Interviewer: What is the target?

Designer: It is a PBS lyase from Methanospirillum, possibly just one domain of it, and the binder is a nanobody. The site combines helix residues with neighbouring loops and mixes charged and aromatic side chains. All structures and outcomes here are computed, not measured in an experiment.

Interviewer: Numbering runs sequentially along each chain, with no antibody scheme.

The target is: MNSHSTNKIAVLIKELYHPNKECRAKTVQKVVKYGNEAVEPLLSLLHDPDWRIRYRAAEALGLIRSIEPVQELIQACNDEKDHVRYMAAKSLGIIRDARAVQTLIHMLNDEHQYTRGIAATGLALIGDSTAKREIEAALARETDQTVKEKMIQSLKTLNGE

The starting nanobody is: QVQLVESGGGLVQPGGSLRLSCAASGFTISSYWMYWVRQAPGKGPEWLSHMRPKSGTTKYTDSVKGRFTISRDNAKNTLYLQMNSLKPDDTAVYYCVAEDSSVPPEDYWGQGTQVTVSS

Modelled complex:
């Protein structure tokens, strides 16, 4: 990474702290264009005390699609904040690295309903058929109708439908 | 309709105590992330404390840890902030904030209550 790219990435990292969520979302798209060069600075942000920053860091890392941050995103799936767990799981599904399978299976029991849904979607995206039984068991327990629909769709995808 | 109404603010001497209340209506307080946020003149909001849905697990920023206690009464659908050992730097408008579980989340803010710590 050259000093010119480092300076531009550093400016964009500061912009992720903008109080307006639309500005933060736009900044994510700019950071993602730097690809792997942005991974290390974004990994630091996964530990920010503000969950909104951790959320955007997890989002950006998934959109870069590098397998480099997979272990750190797995750790973020244990975040106290439900929306951070949600985004970490979503990003792991986008990256499609099999190392995430056991973590996403565990998240089928997350207390946050949308995190349960995105975990099922992520398992289907990774395509590991060993998750079918776990999704079926989670579906049988699930009470949220929207999450049930995501789990049903995830099973169809894993079955090749 | 979601509504939050704070009360209990006022003028207090350094070292004193206040208890803020936030009466909630239109939702069940234990189903939402609940926060206390303060804003001093000319400064950005400072997120002081939160209470997790269901379990009610609490967390505090370093500036208030050990001095402030967040709690809730589910039967009254009310959130509290017990503030002890107050300092002039605690002077601010204090807000109760509720955050739902949707993606992306919606934040609901009360009107705020003024706390002034002065000799």
């Amino acid at each position: 990474m050259n000093s010119h790219s480092t300076n531009k990435i550093a400016v964009l990292i500061k912009e992720l702290y903008h109080p307006n969520k639309e500005c933060r979302a736009k900044t994510v798209q700019k950071v993602v264009k730097y690809g792997n060069e942005a991974v290390e600075p974004l990994l630091s942000l996964l530990h920010d005390p503000d969950w909104r920053i951790r959320y955007r860091a997890a989002e950006a890392l998934g959109l870069i699609r590098s397998i480099e941050p997979v272990q750190e995103l797995i750790q973020a799936c244990n975040d106290e904040k439900d929306h951070v767990r949600y985004m970490a799981a979503k990003s792991l599904g986008i990256i499609r690295d099999a190392r995430a399978v056991q973590t996403l299976i565990h998240m089928l029991n997350d207390e946050h309903q949308y995190t349960r849904g995105i975990a099922a979607t992520g398992l289907a995206l990774i395509g590991d058929s060993t998750a079918k039984r776990e999704i079926e068991a989670a579906l049988a327990r699930e009470t949220d109708q929207t999450v049930k629909e995501k789990m049903i769709q995830s099973l169809k995808t894993l079955n090749g439908e | 309709q979601v509504q939050l109404v704070e009360s209990g603010g006022g003028l207090v001497q350094p070292g004193g105590s206040l208890r803020l209340s936030c009466a909630a209506s239109g939702f069940t307080i234990s189903s939402y992330w609940m926060y206390w946020v303060r804003q001093a003149p000319g400064k950005g909001p400072e997120w002081l404390s939160h209470m997790r849905p269901k379990s009610g697990t609490t967390k505090y920023t370093d500036s208030v840890k050990g001095r402030f206690t967040i709690s809730r009464d589910n039967a009254k659908n009310t959130l509290y902030l017990q503030m002890n050992s107050l300092k002039p730097d605690d002077t601010a408008v204090y807000y109760c904030v509720a955050e739902d579980s949707s993606v992306p989340p919606e934040d609901y803010w009360g009107q705020g209550t003024q706390v002034t710590v002065s000799s």

What does W33H + S102V do, in CDR1 and CDR3?

Designer: It is expected to be a far weaker binder than the start. The binder's Trp33 lies against target Glu80, Lys81 and Asp82 and hydrogen-bonds to Asp82, while the backbone of Ser102 bonds to target His83. The variant has no reliable modelled placement, and neither substitution can be blamed individually.

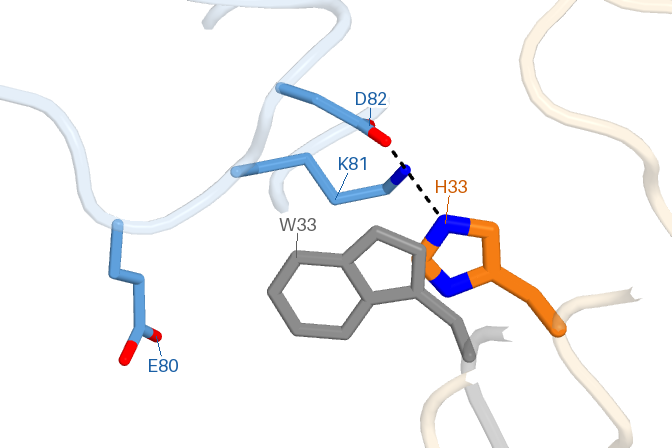
W33H is shown beside target Glu80, Lys81 and Asp82, with the old side chain gray, the new one orange and target residues blue. Each close-up shows one of several predicted models, with close polar atoms joined by dashes; the text follows the consensus of the predictions, so the two can differ.

Interviewer: And V103R, in CDR3?

Designer: Computed binding goes down sharply. Val103 rests against the target's Tyr86 and Tyr114, and with arginine there the nanobody finds no convincing position. A long, charged side chain probably suits those aromatic rings poorly.

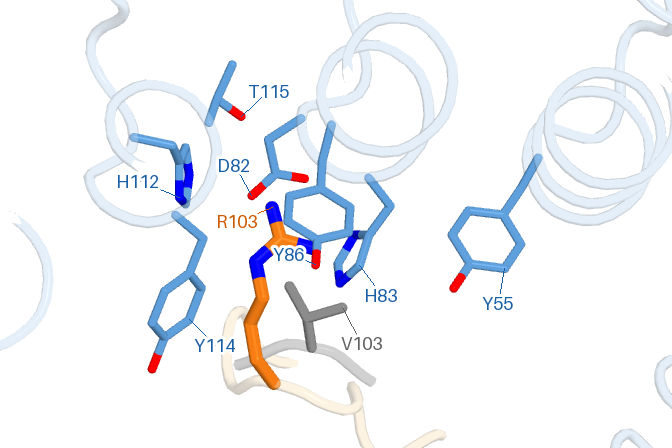
V103R is shown with target residues including His83, Tyr86 and Tyr114.

Interviewer: How does P105Q fare in the same loop?

Designer: It underperforms in silico. Pro105 touches target His83. Glutamine keeps that contact and adds one with Trp51, plus a backbone hydrogen bond to Lys21, so the contacts don't explain the decline. Proline's rigidity may help hold the loop in shape.

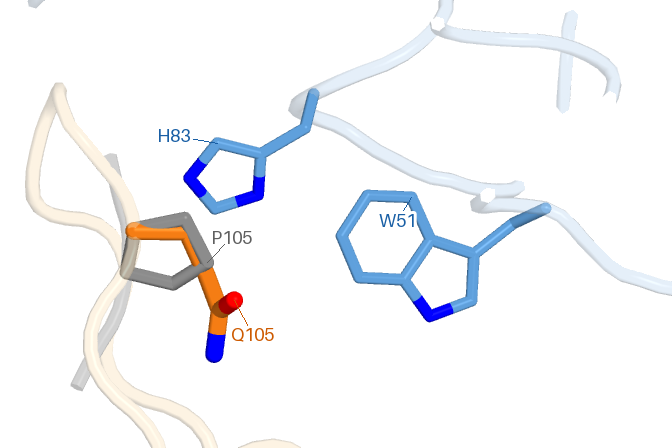
P105Q is shown with target Trp51 and His83.

Interviewer: What about W33E alone?

Designer: It is expected to hurt badly, and no trustworthy complex emerges. Glutamate removes the broad ring that covers target Glu80, Lys81 and Asp82, and it would put a negative charge beside two acids. Either could account for the result.

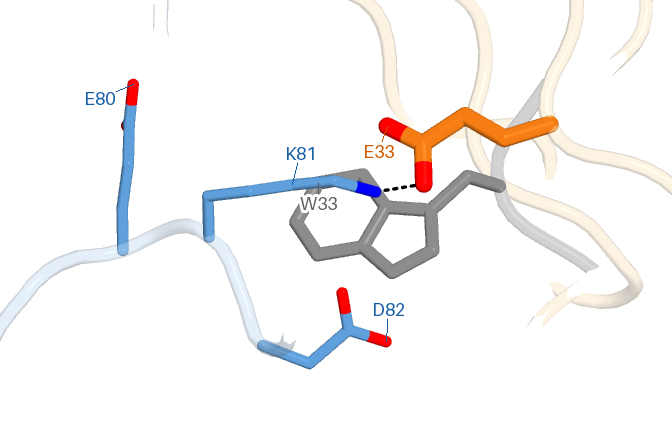
W33E is shown with target Glu80, Lys81 and Asp82.

Interviewer: What comes of Y35I + R52K, in CDR1 and CDR2?

Designer: The pair is expected to reduce affinity. Tyr35 only grazes target Trp51 and Lys81, and isoleucine just brushes Trp51. The binder's Arg52 forms a salt bridge with target Glu111, which the shorter lysine hardly reaches. Trp33 also loses its hold on target Asp82. Those losses may outweigh a few new contacts elsewhere, though the substitutions can't be separated.

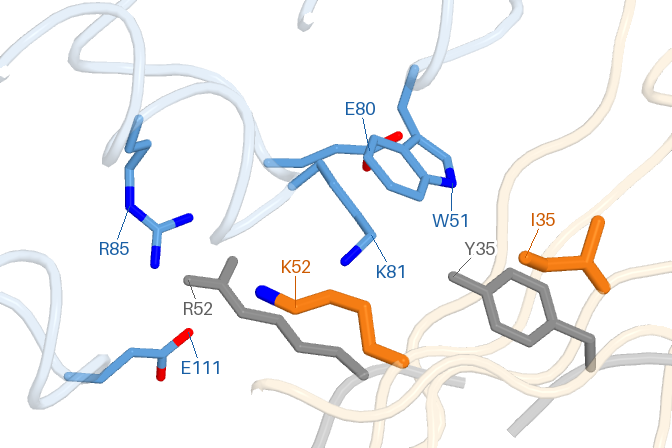
R52K and Y35I are shown with target Trp51, Glu80, Lys81, Arg85 and Glu111.

Interviewer: And E99R + S101Y, both in CDR3?

Designer: Computed binding drops steeply. Glu99 pairs with the target's Arg52 and Lys81, and Ser101 hydrogen-bonds to target His112 and Gln113. The variant's placement is uncertain. Arginine would face two positive charges and tyrosine might crowd the loop, so both are suspects.

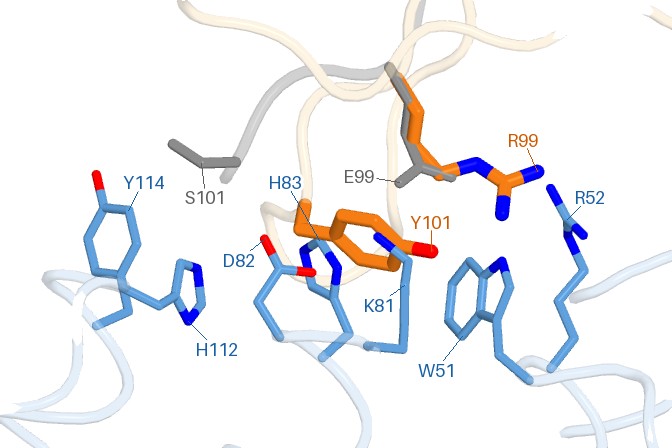
S101Y and E99R are laid onto the earlier design's pose, with target residues including Arg52, Lys81 and His112.

Interviewer: What happens with Y35D + D100E, in CDR1 and CDR3?

Designer: This variant is expected to be a stronger binder, and it becomes the best design so far. Where Tyr35 made only glancing contact, Asp35 forms a salt bridge with the target's Arg52. Position 100 skims target His83 with either acid. Framework Trp47 shifts from target Arg52 onto Pro49 and Asp50, the binder's own Arg52 gains a bridge to target Glu80, and Glu99 loses its bridge to Lys81. Asp35's new charge pair is a plausible cause, but it isn't isolated.

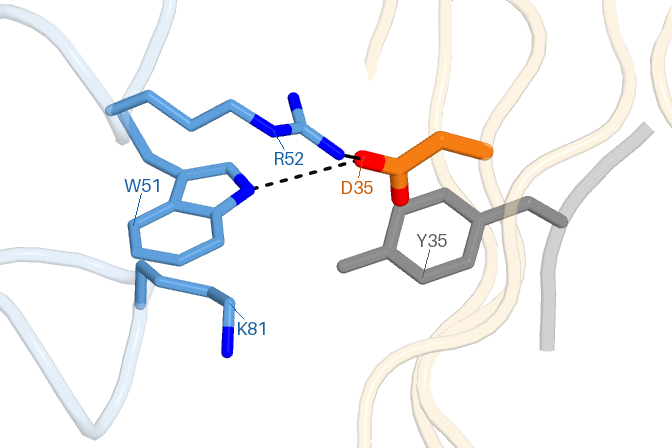
Y35D is shown with target Trp51, Arg52 and Lys81.

Interviewer: On that background, what does D107E do in CDR3?

Designer: Computed binding goes up, so it joins Y35D + D100E in the best design so far. Asp107 already bridges to the target's Arg52. Glutamate keeps that bridge, lies against the same arginine and also pairs with target Arg24. The charge is unchanged, so the gain probably comes from the reach of one extra methylene group.

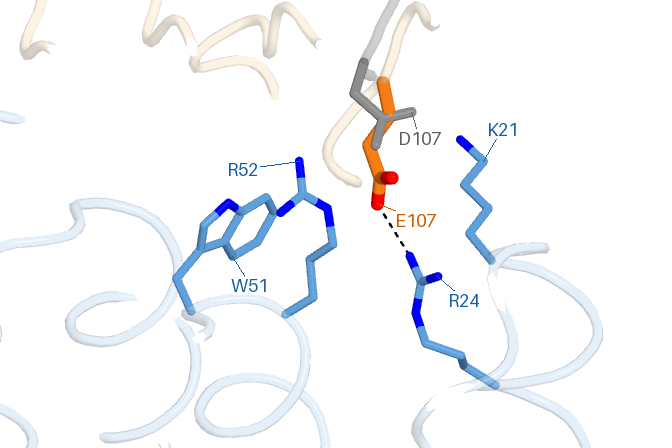
D107E is shown with target Lys21, Arg24, Trp51 and Arg52.

Interviewer: What about E100T?

Designer: Predicted binding is about the same, and Glu100 stays. In the best design so far, its backbone hydrogen-bonds to target His83, whereas threonine makes only faint contact there. Neither that bond nor the charge seems essential.

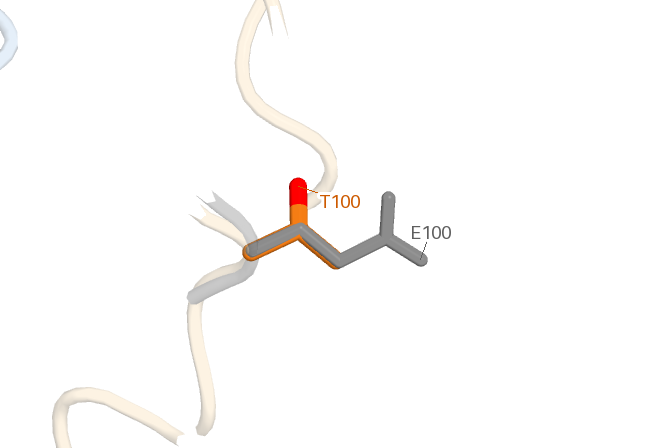
E100T is shown with no target residue close enough to be drawn.

Interviewer: How does V103W compare?

Designer: It is expected to hurt. Tryptophan keeps valine's contacts with target Tyr86 and Tyr114 and adds Tyr55 and His83. However, Trp33 loses target Asp82 and the binder's Arg52 loses Glu111, even as other salt bridges form. The bulky ring may nudge the nanobody out of position, so touching more residues need not mean a better fit.

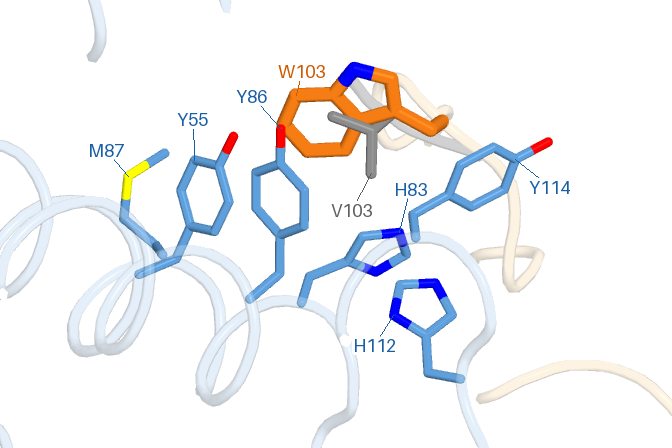
V103W is shown with target residues including Tyr55, His83, Tyr86 and Tyr114.

Interviewer: And K54R, in CDR2?

Designer: Computed binding hardly moves, and the substitution isn't kept. Neither lysine nor arginine makes lasting contact with the target, which fits a position outside the interface.

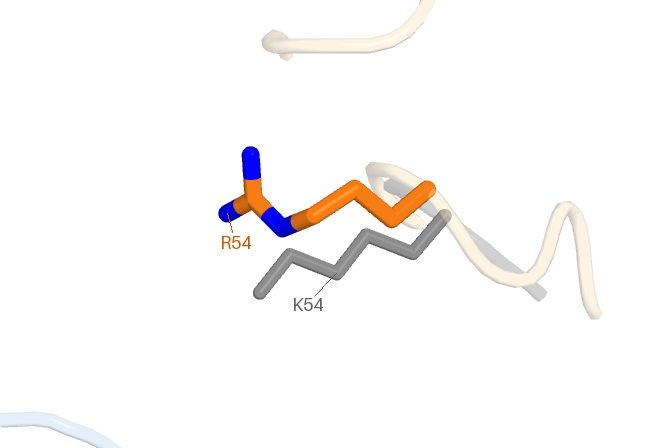
K54R is shown with no target residue near enough to be drawn.

Interviewer: What does W33E + V97Y give, in CDR1 and CDR3?

Designer: It underperforms by a wide margin in silico, with no dependable bound arrangement. Trp33's contacts with target Glu80, Lys81 and Asp82 are at stake again, while Val97 only brushes the target's Arg52. W33E alone was very damaging in the starting design and could be enough here, so we learn little about tyrosine.

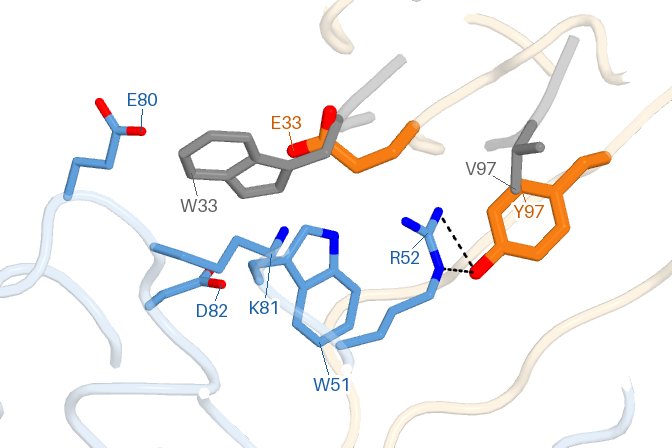
W33E and V97Y are shown with target Trp51, Arg52, Glu80, Lys81 and Asp82.

Interviewer: What is the prediction for D35N + S102A?

Designer: It is expected to reduce affinity greatly. Alanine preserves Ser102's backbone hydrogen bond to target His83. Asparagine, though close to aspartate in shape, is neutral and loses the salt bridge to the target's Arg52. Glu99 also leaves that arginine, for target Lys81. This points to the charge at position 35, although a contribution from S102A can't be excluded.

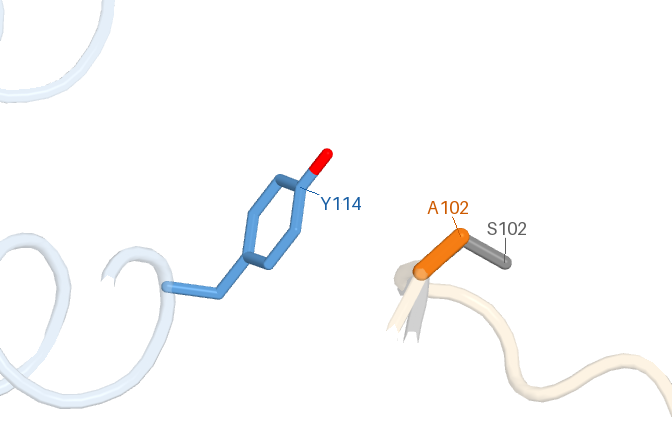
S102A is shown with target Tyr114.

Interviewer: And E106L, in CDR3?

Designer: That variant is expected to be a weaker binder. Glu106 forms a salt bridge with target Lys21, which leucine scarcely touches and cannot pair with. Trp33 also slips off target Asp82, and Glu99 trades target Arg52 for Lys81. The acid may help anchor the whole loop.

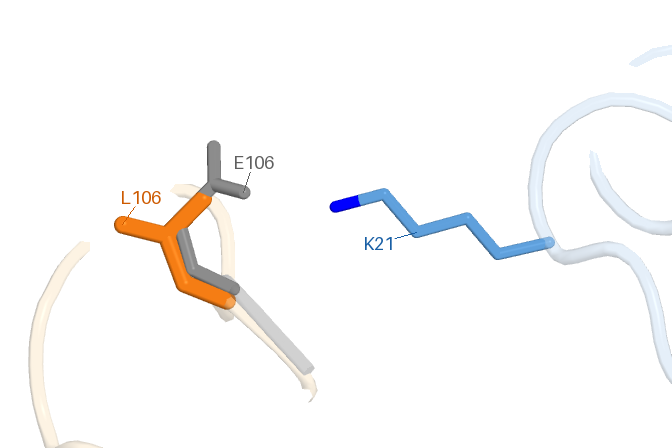
E106L is shown with target Lys21.

Interviewer: What about K54R + V103P?

Designer: No real change in affinity is predicted, and the pair isn't adopted. Position 54 remains away from the target, and proline sits against target Tyr86 and Tyr114 as valine does. Ser101 and Ser102 lose their backbone bonds to target His83, but Ser102 gains contact with Tyr114. Position 103 appears to accept another compact, nonpolar residue.

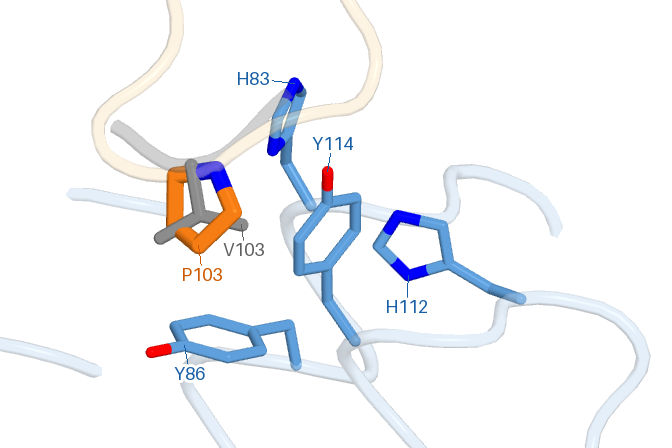
V103P is shown with target His83, Tyr86, His112 and Tyr114.

Interviewer: How does K59R do, in CDR2?

Designer: It performs about equally in silico, so Lys59 remains. Its starting salt bridge with target Glu80 has by now faded to a marginal contact, leaving little to lose. Arginine comes near the target's Arg54, a like charge, with no evident cost.

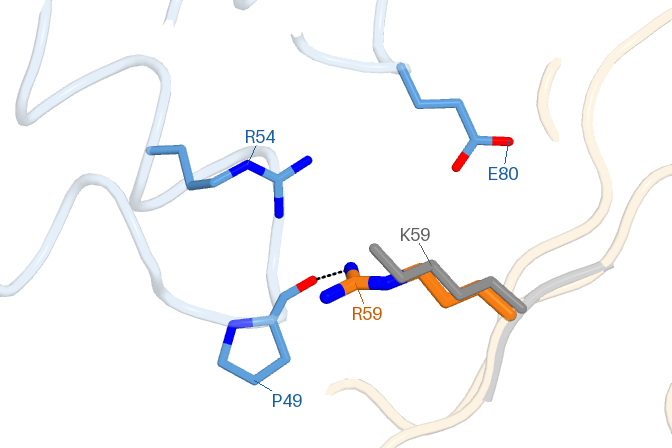
K59R is shown with target Pro49, Arg54 and Glu80.

Interviewer: And R52S + E100S?

Designer: Computed binding goes down. The binder's Arg52 bridges both Glu80 and Glu111 on the target, while serine retains only contact and a hydrogen bond with Glu80. Ser100 loses the backbone bond to target His83, and Trp33 and Ser101 both lose their bonds to Asp82. Since threonine was tolerated at position 100, the missing arginine is the likelier cause, though that is an inference.

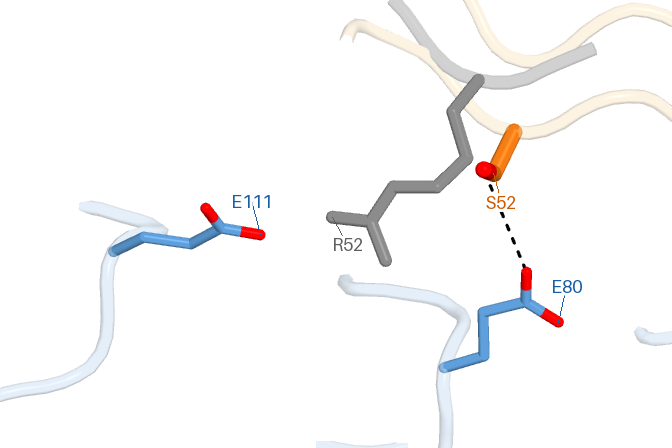
R52S is shown with target Glu80 and Glu111.

Interviewer: What does W33R + H50D do, in CDR1 and CDR2?

Designer: It is expected to hurt severely, and the complex can't be modelled with confidence. Arginine removes Trp33's flat ring from target Glu80, Lys81 and Asp82. His50 hydrogen-bonds to Glu80, which aspartate would tend to repel. Either substitution could be responsible.

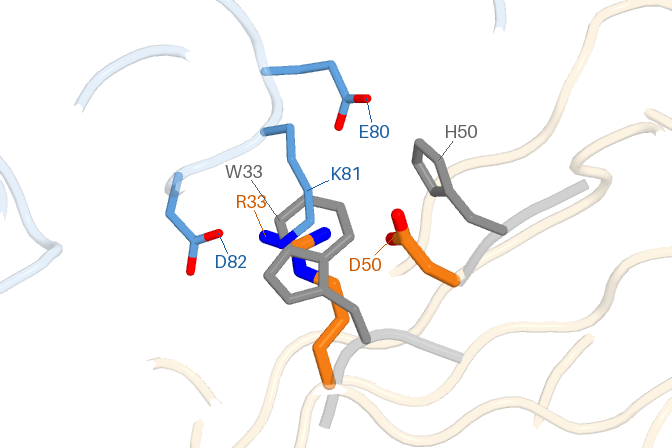
W33R and H50D are shown with target Glu80, Lys81 and Asp82.

Interviewer: Which design comes out best overall?

Designer: The one carrying Y35D + D100E + D107E. It is expected to be a far stronger binder than the start, and its interface is modelled with confidence.

Its sequence is: QVQLVESGGGLVQPGGSLRLSCAASGFTISSYWMDWVRQAPGKGPEWLSHMRPKSGTTKYTDSVKGRFTISRDNAKNTLYLQMNSLKPDDTAVYYCVAEESSVPPEEYWGQGTQVTVSS

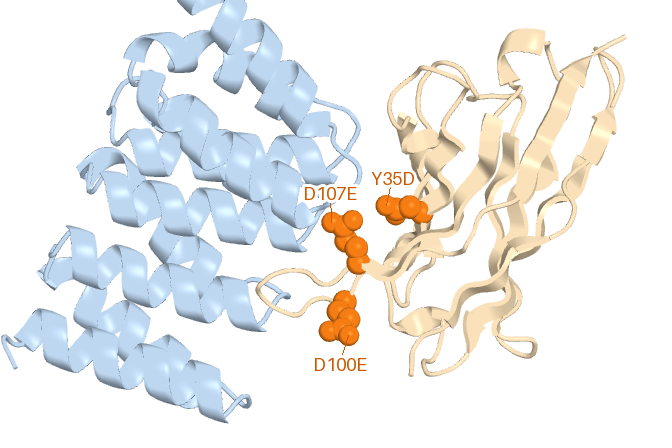
The whole final complex is shown with the target pale blue, the binder pale orange and the side chains that differ from the start as orange spheres.

Interviewer: So what does this target want from a binder?

Designer: The predictions favor acids facing its basic residues. The binder's Asp35, Glu99 and Glu107 surround target Arg52, Glu107 is long enough to reach Arg24 too, and Glu106 pairs with Lys21. Opposite the target's acids, they favor arginine at binder position 52, bridging Glu80 and Glu111, with His50 also bonding to Glu80.

They also favor tryptophan at 33, across target Glu80, Lys81 and Asp82, since every variant replacing it fared far worse. Position 103 suits a compact, nonpolar residue against target Tyr86 and Tyr114, and 105 suits proline over glutamine. Ser101 and Ser102 supply backbone bonds around target His83, while positions 54, 59 and 100 tolerate the single substitutions tried.

The predictions argue against neutralizing or reversing the paired charges, giving up Trp33, or putting a large side chain at 103, even one that adds contacts.